The target is a peptidylprolyl isomerase from Guillardia theta.

Target sequence, possibly one domain of the protein: MVVEDMKVGEGKTAESQDTVTMKYVGRLEDGTQFDASSRFKFTIDAGEVIKGWDRGVKGMKKGGKRKLTIPPKLGYGKRGSPPEIPPNSTLIFEVELLSIS

Starting nanobody, numbered sequentially along the chain: EVQLQASGGGFVQPGGSLRLSCAASGSISSFKFVGWFRQAPGKEREFVSAIRGSGSDTSYYADSVKGRFTISRDNSKNTVYLQMNSLRAEDTATYYCAPLKNSPGRPGSYYWGQGTQVTVSS

The predicted pose of the binder on its target:
Amino acid sequence: MVVEDMKVGEGKTAESQDTVTMKYVGRLEDGTQFDASSRFKFTIDAGEVIKGWDRGVKGMKKGGKRKLTIPPKLGYGKRGSPPEIPPNSTLIFEVELLSIS
Amino acid sequence: EVQLQASGGGFVQPGGSLRLSCAASGSISSFKFVGWFRQAPGKEREFVSAIRGSGSDTSYYADSVKGRFTISRDNSKNTVYLQMNSLRAEDTATYYCAPLKNSPGRPGSYYWGQGTQVTVSS
């Protein structure tokens, strides 16, 4: 899994069990966008999201931006996530941490 | 929690048609997609088709059903339909419908319900 800080945020660091609000765009390796959200809320390490997100969002600060390159084993694996994510997909997410609750 | 209930299965000869219904207890417009899946005995559950819950009628089909199956929705009835034409023995399965979550949510935690049996046999 590759984590690239595009912008380092400030203030509190997102940690396990924090509830965070995110903005994101998700793409397949070929550049095809499969999803985006201007506001998505989840709790880190609570089983709500794929493993790559739990790992990749941890350590971000408010206003920070990251590019996450998530291999299938940390994403949706052999099954994918129909209809938009095929089997064995590497996922590219650009994420921004909007707030920590 | 909105529940989805599949119905409309039955016995049909090869080449026949059936129309399945997926009735929701609440609004389907709140889901990104409503999807159809099927599972034959001894096989893994597989994706069949999906349609957006609101806005455009953007729809997806597994290669094995393209050109034979048509998905549609009626938001006023909170119901999604699967029109299955030119049925084959390989289409025999229990069919389920489920809401599809936005990424990056985890797959596969859905309550699938009983499903509806489709049997294609001479």
């Amino acid at each position: 899994m590759v984590v690239e800080d595009m912008k380092v945020g400030e203030g509190k660091t997102a940690e396990s069990q924090d509830t965070v609000t995110m903005k994101y765009v998700g793409r397949l390796e070929d550049g095809t966008q499969f999803d985006a959200s201007s506001r998505f809320k989840f709790t880190i390490d609570a089983g709500e999201v794929i493993k790559g997100w739990d790992r990749g969002v941890k350590g971000m600060k408010k206003g920070g931006k990251r590019k996450l390159t998530i291999p299938p084993k940390l994403g949706y694996g052999k099954r994918g996530s129909p209809p938009e994510i095929p089997p064995n997909s590497t996922l590219i997410f650009e994420v921004e941490l909007l707030s920590i609750s | 929690e909105v529940q989805l209930q599949a119905s409309g299965g039955g016995f049909v000869q090869p080449g026949g048609s059936l129309r399945l219904s997926c009735a929701a207890s609440g609004s389907i417009s709140s889901f990104k997609f409503v999807g159809w899946f099927r599972q034959a005995p001894g096989k893994e559950r597989e994706f069949v088709s999906a349609i957006r819950g609101s806005g455009s009628d953007t729809s997806y089909y597994a290669d094995s059903v393209k050109g034979r199956f048509t998905i549609s929705r009626d938001n006023s009835k909170n119901t999604v339909y699967l029109q299955m034409n030119s049925l084959r023995a390989e289409d025999t399965a229990t069919y389920y419908c489920a809401p599809l979550k936005n990424s990056p949510g985890r797959p596969g935690s859905y309550y699938w319900g009983q499903g509806t049996q489709v049997t294609v046999s001479s």

All structures and outcomes here are model predictions, not experimental results.

Once N102→M + P104→L + P107→R is made in CDR3, the predicted interaction with the target is undermined. In the starting design, binder P104 nestles among target Y24, F40, V49, W53 and F93, and its backbone hydrogen-bonds to I50 and Y76. Binder P107 rests on Y76, while N102 only grazes the target. The mutant cannot be placed reliably. Losing a compact ring from a hydrophobic pocket is a plausible cause, but the mutations cannot be separated. The starting design remains the reference.

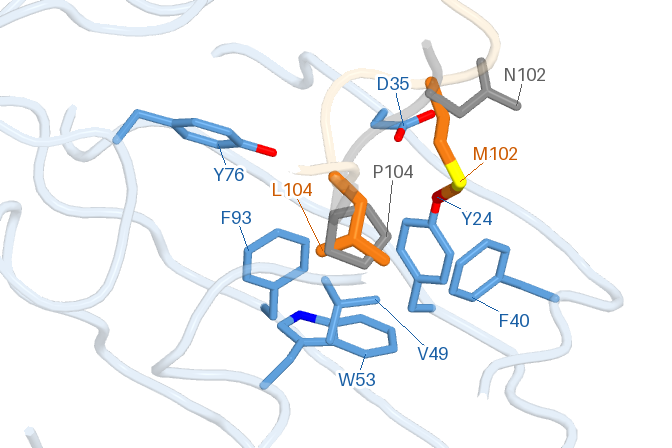
P104→L and N102→M near target Y24, D35, F40 and W53, with old side chains gray, new ones orange and target residues blue. Here and below, any dashes link polar atoms that lie close in one sampled model; the discussion ignores those that don't recur across predictions.

Binding after S103→A + G108→E is predicted to be stronger. Binder A103 keeps the serine's backbone hydrogen bonds to target Y24 and D35 and still leans on F34, though no longer on D35. The hydroxyl seems dispensable, and a methyl group may suit the aromatic neighbor better. Position 108 has no lasting target contact in either form, so the source of the gain is uncertain. This mutant becomes the reference.

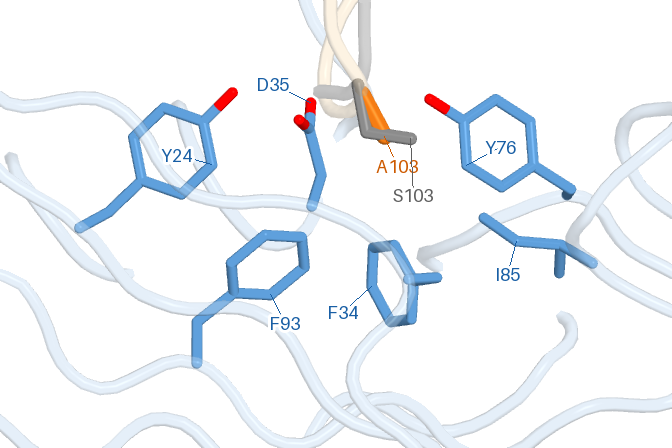
S103→A beside target Y24, F34 and D35.

F33→V + R106→H greatly weakens predicted binding. In the reference, F33 of the binder's CDR1 covers target P83 and E84. Binder R106 lies along another target loop, against G47 and V49, hydrogen-bonding to the backbone of E48 and V49. The mutant has no dependable pose, perhaps because shortening both side chains loosens two separate holds at once. The reference stands.

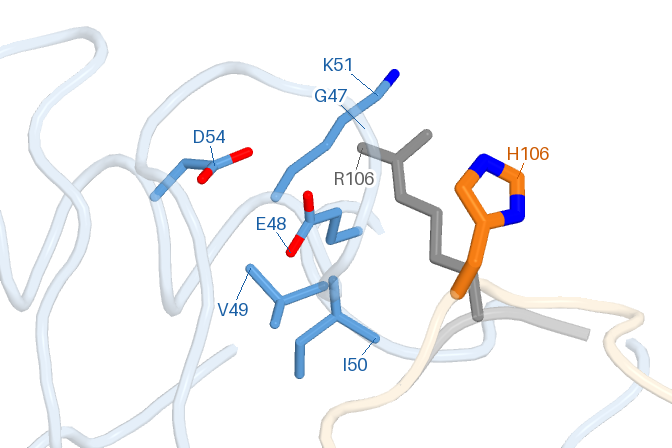
R106→H beside target G47, E48 and V49.

With L100→V + P104→G + G105→I, the nanobody is predicted to be a looser binder than the reference. Binder G104 still hydrogen-bonds to the backbone of target I50, but has no side chain to meet Y24, F40, V49 and W53. Binder I105 adds contact with target F40, and position 100 stays marginal. The emptied pocket and a floppier loop probably outweigh the new contact. None of these mutations is kept.

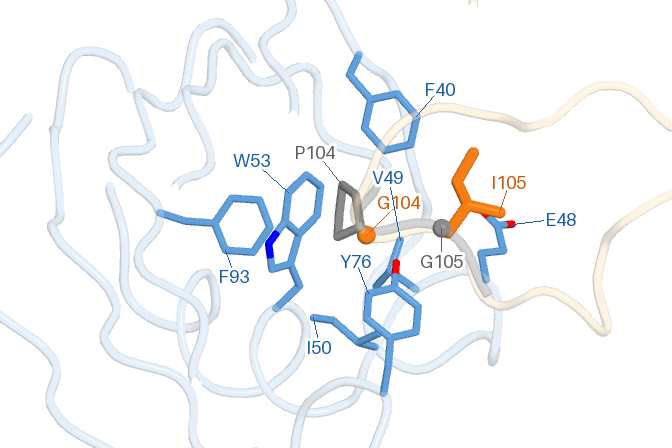
P104→G and G105→I among target F40, V49, W53 and Y76.

For F33→L + L100→F, the computed effect on binding is unfavorable. Binder L33 still reaches target P83 but loses E84, while F100 now settles against P83. Elsewhere, binder R106 trades its hydrogen bond to target V49 for contact with I50. Aromatic faces stack well on proline, yet a ring at 100 apparently does not replace the one at 33. The reference is unchanged.

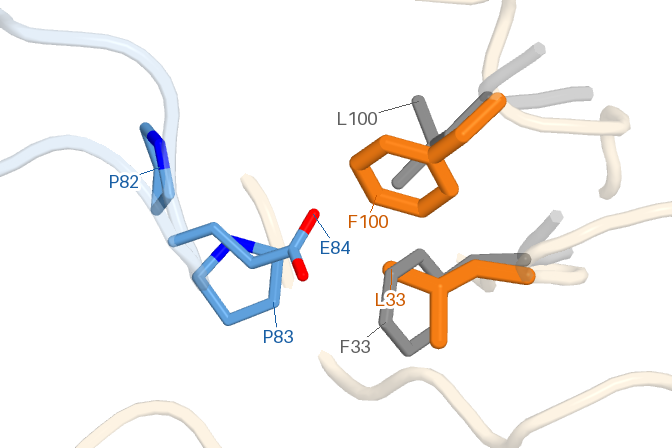
F33→L and L100→F beside target P82, P83 and E84.

Compared with the reference, G105→V produces tighter predicted binding. The binder's backbone hydrogen bond to target Y76 survives, and the valine adds nonpolar contact with target F40, which glycine could not offer. This single mutation suggests that covering F40 is worthwhile, and that the similar I105 was probably not what hurt the earlier mutant. V105 is carried forward.

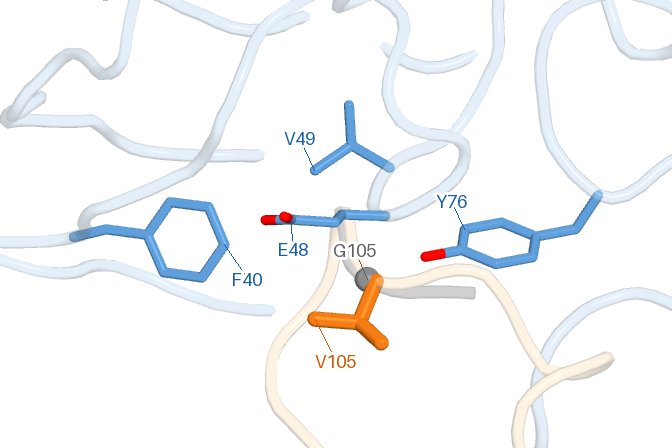
G105→V near target F40 and Y76.

With N102→S + S109→W in place, the predicted interaction is about as strong as in the reference. There, binder N102 hydrogen-bonds to target Y24 and D35 and lies against D35. The shorter serine retains only the D35 bond, and binder A103 loses its own bond to D35. Meanwhile W109 brushes target R79, and F37 of the binder's framework meets target P82. Gains and losses may cancel, and the pair is not adopted.

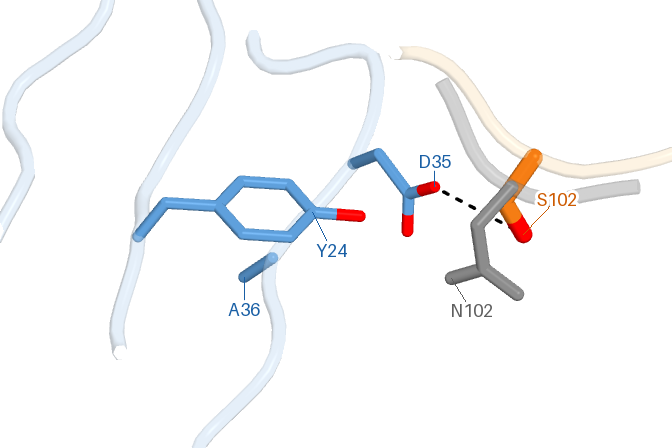
N102→S beside target Y24 and D35.

Modelled binding after F33→R + P104→N + R106→Y is far weaker. No reliable pose emerges. The mutant puts a charge where binder F33 covered target P83 and a polar amide where P104 filled the hydrophobic pocket. It also removes R106, which in this reference forms a salt bridge with target D54. Any of these could be costly, and all are discarded.

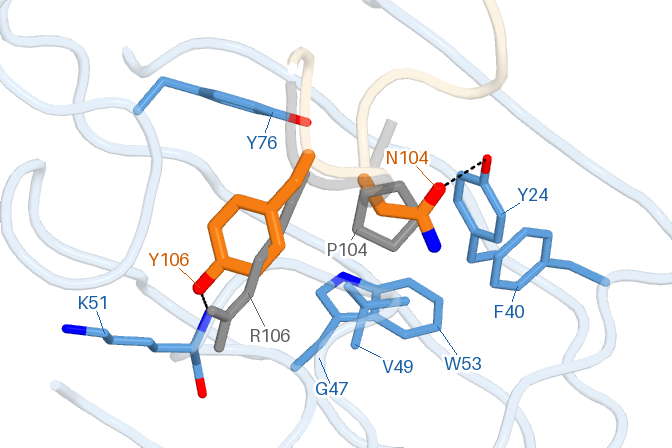
P104→N and R106→Y near target Y24, F40, V49 and W53.

K32→R + P104→V + R106→A weakens predicted binding. Binder R32 preserves the lysine's salt bridges to target D35 and E84, but not its hydrogen bond to the F34 backbone. Binder V104 occupies the pocket with its backbone bonds intact, reaching target F93 but missing Y24. Binder A106 keeps the backbone bond to target E48 and contact with V49, but gives up arginine's other contacts, including D54. A small hydrophobic residue can thus fit at 104, though the scattered losses seem to add up. The reference holds.

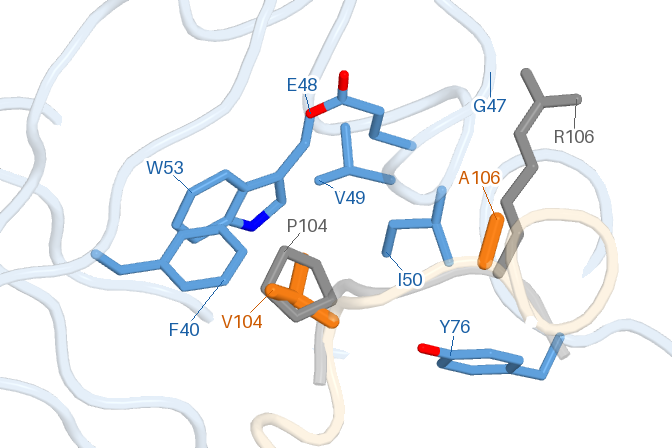
P104→V and R106→A among target F40, E48, V49, I50 and W53.

The mutant N102→S + P107→Q + S109→W is expected to be a tighter binder than the reference. Binder Q107 lies on target Y76 as proline did, and adds a hydrogen bond to S81. Binder W109 now rests on target R79 and P82, and framework F37 also meets P82, while S102 makes only glancing contact. The other two mutations were neutral as a pair, so P107→Q makes the difference in this background, perhaps by anchoring the loop so that the tryptophan can settle. All three enter the reference.

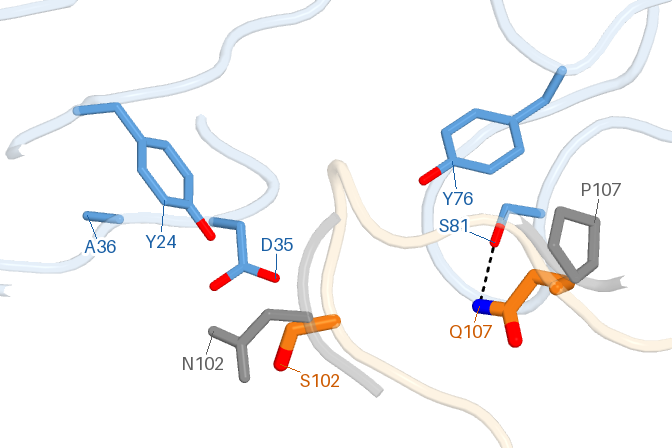
N102→S and P107→Q with target Y24, D35, Y76 and S81.

The predicted effect of A103→M + Q107→L is strongly unfavorable. Binder A103 was tucked against target F34 and Y76, with backbone bonds to Y24 and D35. Methionine loses these and simply lies against D35. Binder L107 cannot hydrogen-bond to target S81 and only skims Y76. Binder P104 also loses touch with target I50 and F93. Crowding at 103, the missing polar anchor at 107, or both may dislodge the loop. The reference is retained.

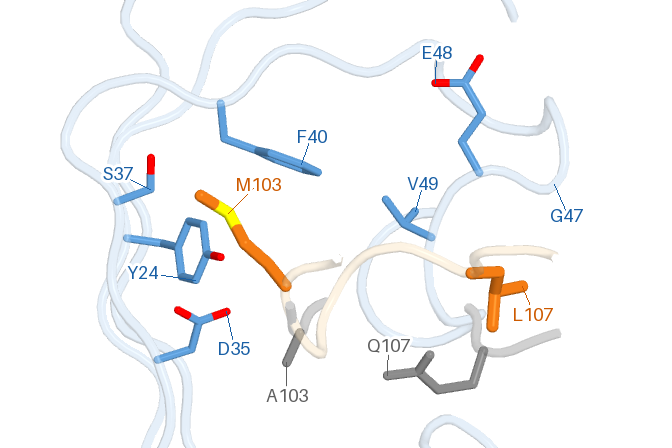
A103→M and Q107→L with target Y24, D35, F40 and V49.

K101→Y + V105→M gives tighter modelled binding than the reference. Binder M105, like valine, touches target F40 and hydrogen-bonds through its backbone to Y76. Neither residue at binder position 101 holds a steady target contact. The contacts therefore do not explain the gain, although a flexible methionine might mold better to the F40 ring. Both mutations are kept.

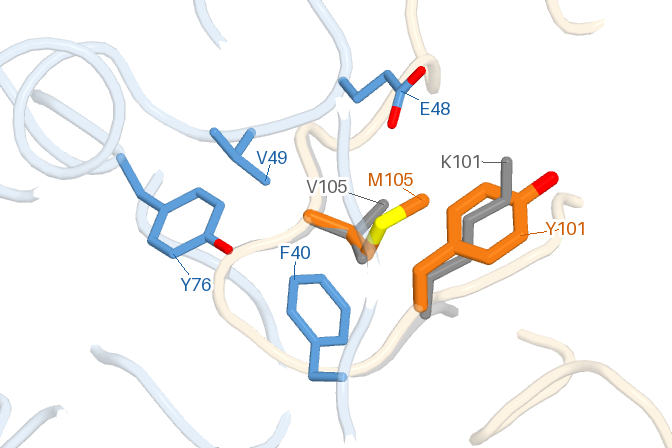
V105→M and K101→Y, with target F40, V49 and Y76.

Once S102→G + P104→Y is made, the predicted interaction is severely undermined. Binder Y104 leaves the pocket that proline filled and lies against target F34, D35, S81, E84 and I85, hydrogen-bonding to E84. The backbone bond to target I50 disappears, as does binder A103's bond to Y24, while position 102 remains peripheral. Tyrosine appears too large for the pocket, and its new contacts do not seem to compensate. The reference stays.

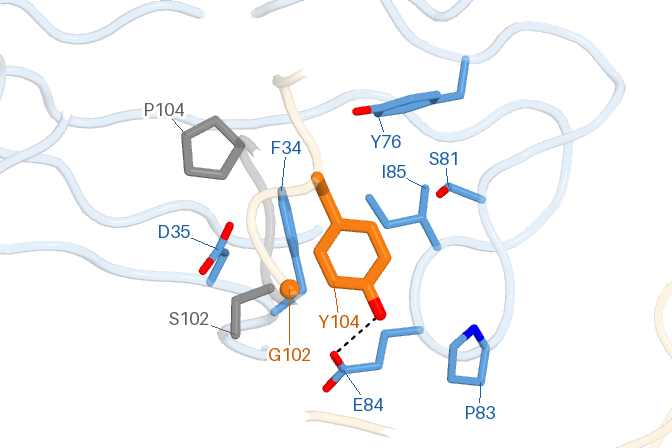
P104→Y and S102→G near target F34, D35, E84 and I85, with the old binder laid onto the new pose.

Binding after P104→Y + R106→Y is computed to be much weaker. This time no trustworthy pose is found. A bulky ring again replaces the binder's pocket proline, and another replaces the arginine lying along target G47, E48 and V49. The result fits poor tolerance of tyrosine at 104, but says little about 106 alone. Neither mutation is kept.

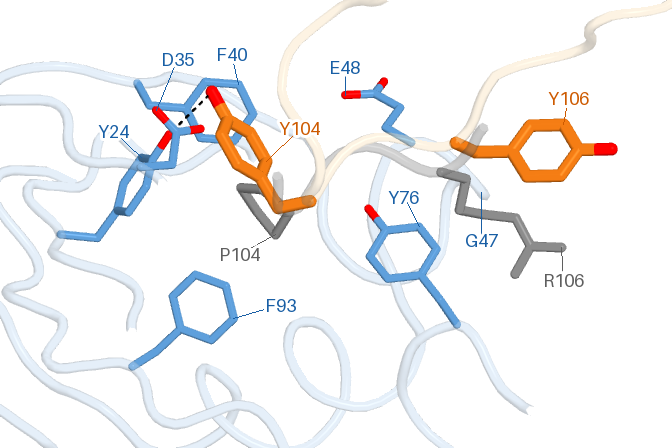
P104→Y and R106→Y with target Y24, F40, E48 and Y76.

P104→R sharply weakens predicted binding. Binder R104 merely grazes target Y76, losing the proline's pocket contacts and its backbone bonds to I50 and Y76. Its neighbors suffer too: binder A103 swaps its bond to target Y24 for one to Y76, and Q107 comes off Y76. This single mutation isolates the importance of position 104, where a long, charged side chain is presumably hard to bury among aromatic and aliphatic groups. Proline stays.

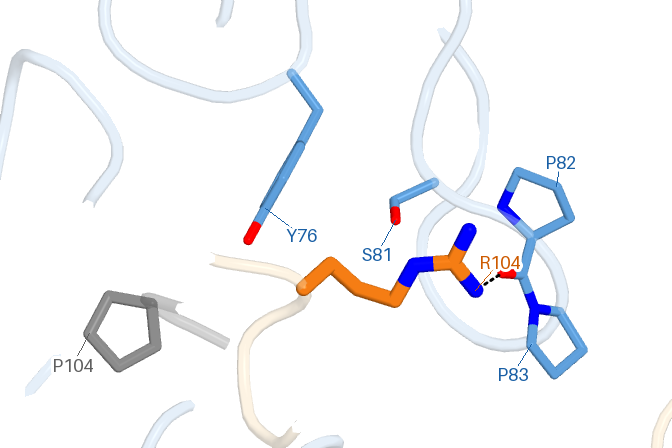
P104→R near target Y76, S81, P82 and P83, with the old binder laid onto the new pose.

With F31→L + R106→I, the nanobody is predicted to bind more tightly than the reference. Binder I106 keeps the backbone bond to target E48 and contact with E48 and V49, exchanging G47 for I50. A branched hydrophobic side chain may suit V49 and I50 better than arginine does. Position 31 in CDR1 has no persistent target contact, though an indirect contribution cannot be excluded. This mutant becomes the reference.

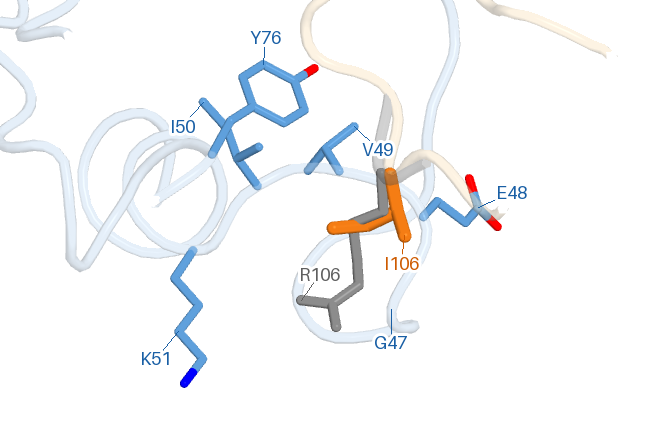
R106→I beside target G47, E48, V49 and I50.

For I106→R + W109→Y, the modelled effect is unfavorable. Binder R106 regains target G47 and a hydrogen bond to the V49 backbone, but gives up I50. Binder Y109 does not sustain tryptophan's contacts with target R79 and P82, and neighboring Y110 also leaves R79. The broad indole may be better at spanning arginine and proline, but either mutation could account for the decline. Both are dropped.

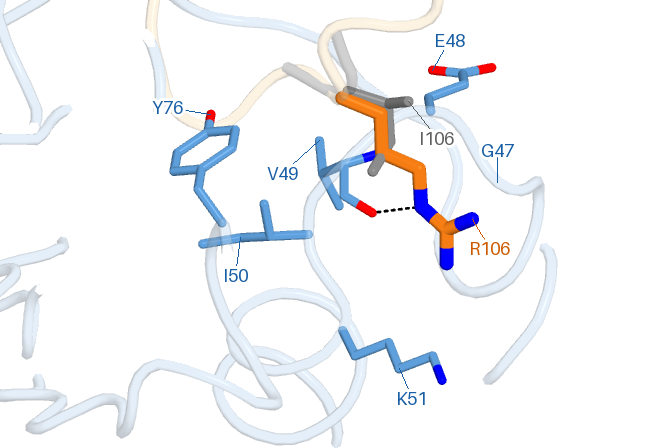
I106→R beside target G47, E48, V49 and I50.

Relative to the reference, L100→Y + W109→I produces far looser predicted binding. Binder Y100 engages target P82 and P83 more fully than leucine and hydrogen-bonds to the P82 backbone. However, binder I109 only brushes target R79, Y110 loses R79, Q107 loses its bond to S81, and K32 no longer lies against D35. Losing the indole, crowding from the tyrosine, or both may unsettle this side of the interface. The reference is unchanged.

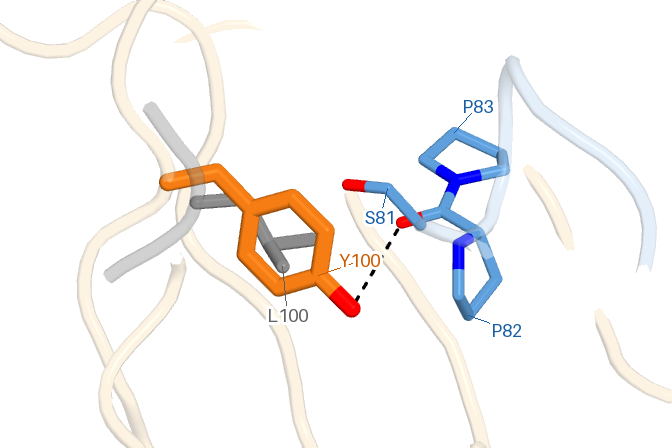
L100→Y beside target S81, P82 and P83.

The best design is therefore the reference carrying F31→L + K101→Y + N102→S + S103→A + G105→M + R106→I + P107→Q + G108→E + S109→W. It has a confident modelled interface and is predicted to bind far better than the starting nanobody.

Final sequence: EVQLQASGGGFVQPGGSLRLSCAASGSISSLKFVGWFRQAPGKEREFVSAIRGSGSDTSYYADSVKGRFTISRDNSKNTVYLQMNSLRAEDTATYYCAPLYSAPMIQEWYYWGQGTQVTVSS

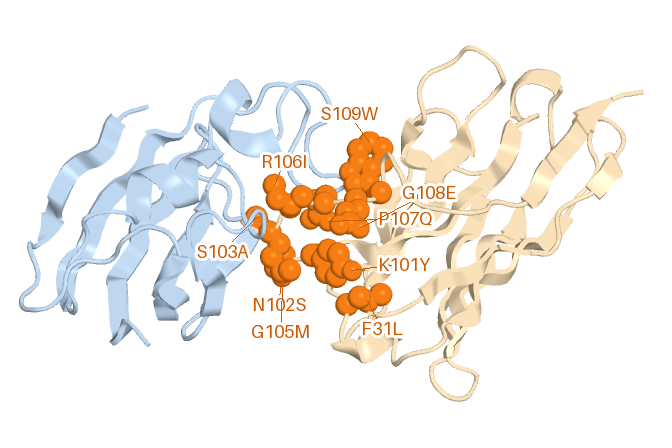
The whole final complex, with the target pale blue, the binder pale orange and side chains that differ from the start as orange spheres.

Against this target, the predictions favor a CDR3 loop that seats proline 104 in the pocket of target Y24, F40, V49, I50, W53 and F93. Backbone hydrogen bonds from binder positions 103 to 106 fasten the loop to target Y24, D35, E48, I50 and Y76. Around the proline, the favored side chains are a small alanine at 103, a hydrophobic valine or methionine at 105 against target F40, and isoleucine at 106 against V49 and I50.

The target loop from R79 to E84 provides a second hold. Here the predictions favor glutamine at binder position 107 to hydrogen-bond with S81, and tryptophan at 109 to cover R79 and P82, with binder Y110 and Y111 also engaging R79. Binder F33 and framework F37 and F47 supply aromatic surface for target P82 and P83, while binder K32 pairs with the acidic D35 and E84.

The predictions argue most clearly against replacing P104, especially with a bulky or charged residue. Mutants that enlarge 103, replace F33 or W109, remove the amide at 107 or put an aromatic ring at 100 or 106 also fare worse, though those mutations appear only in combination, so their individual costs remain uncertain.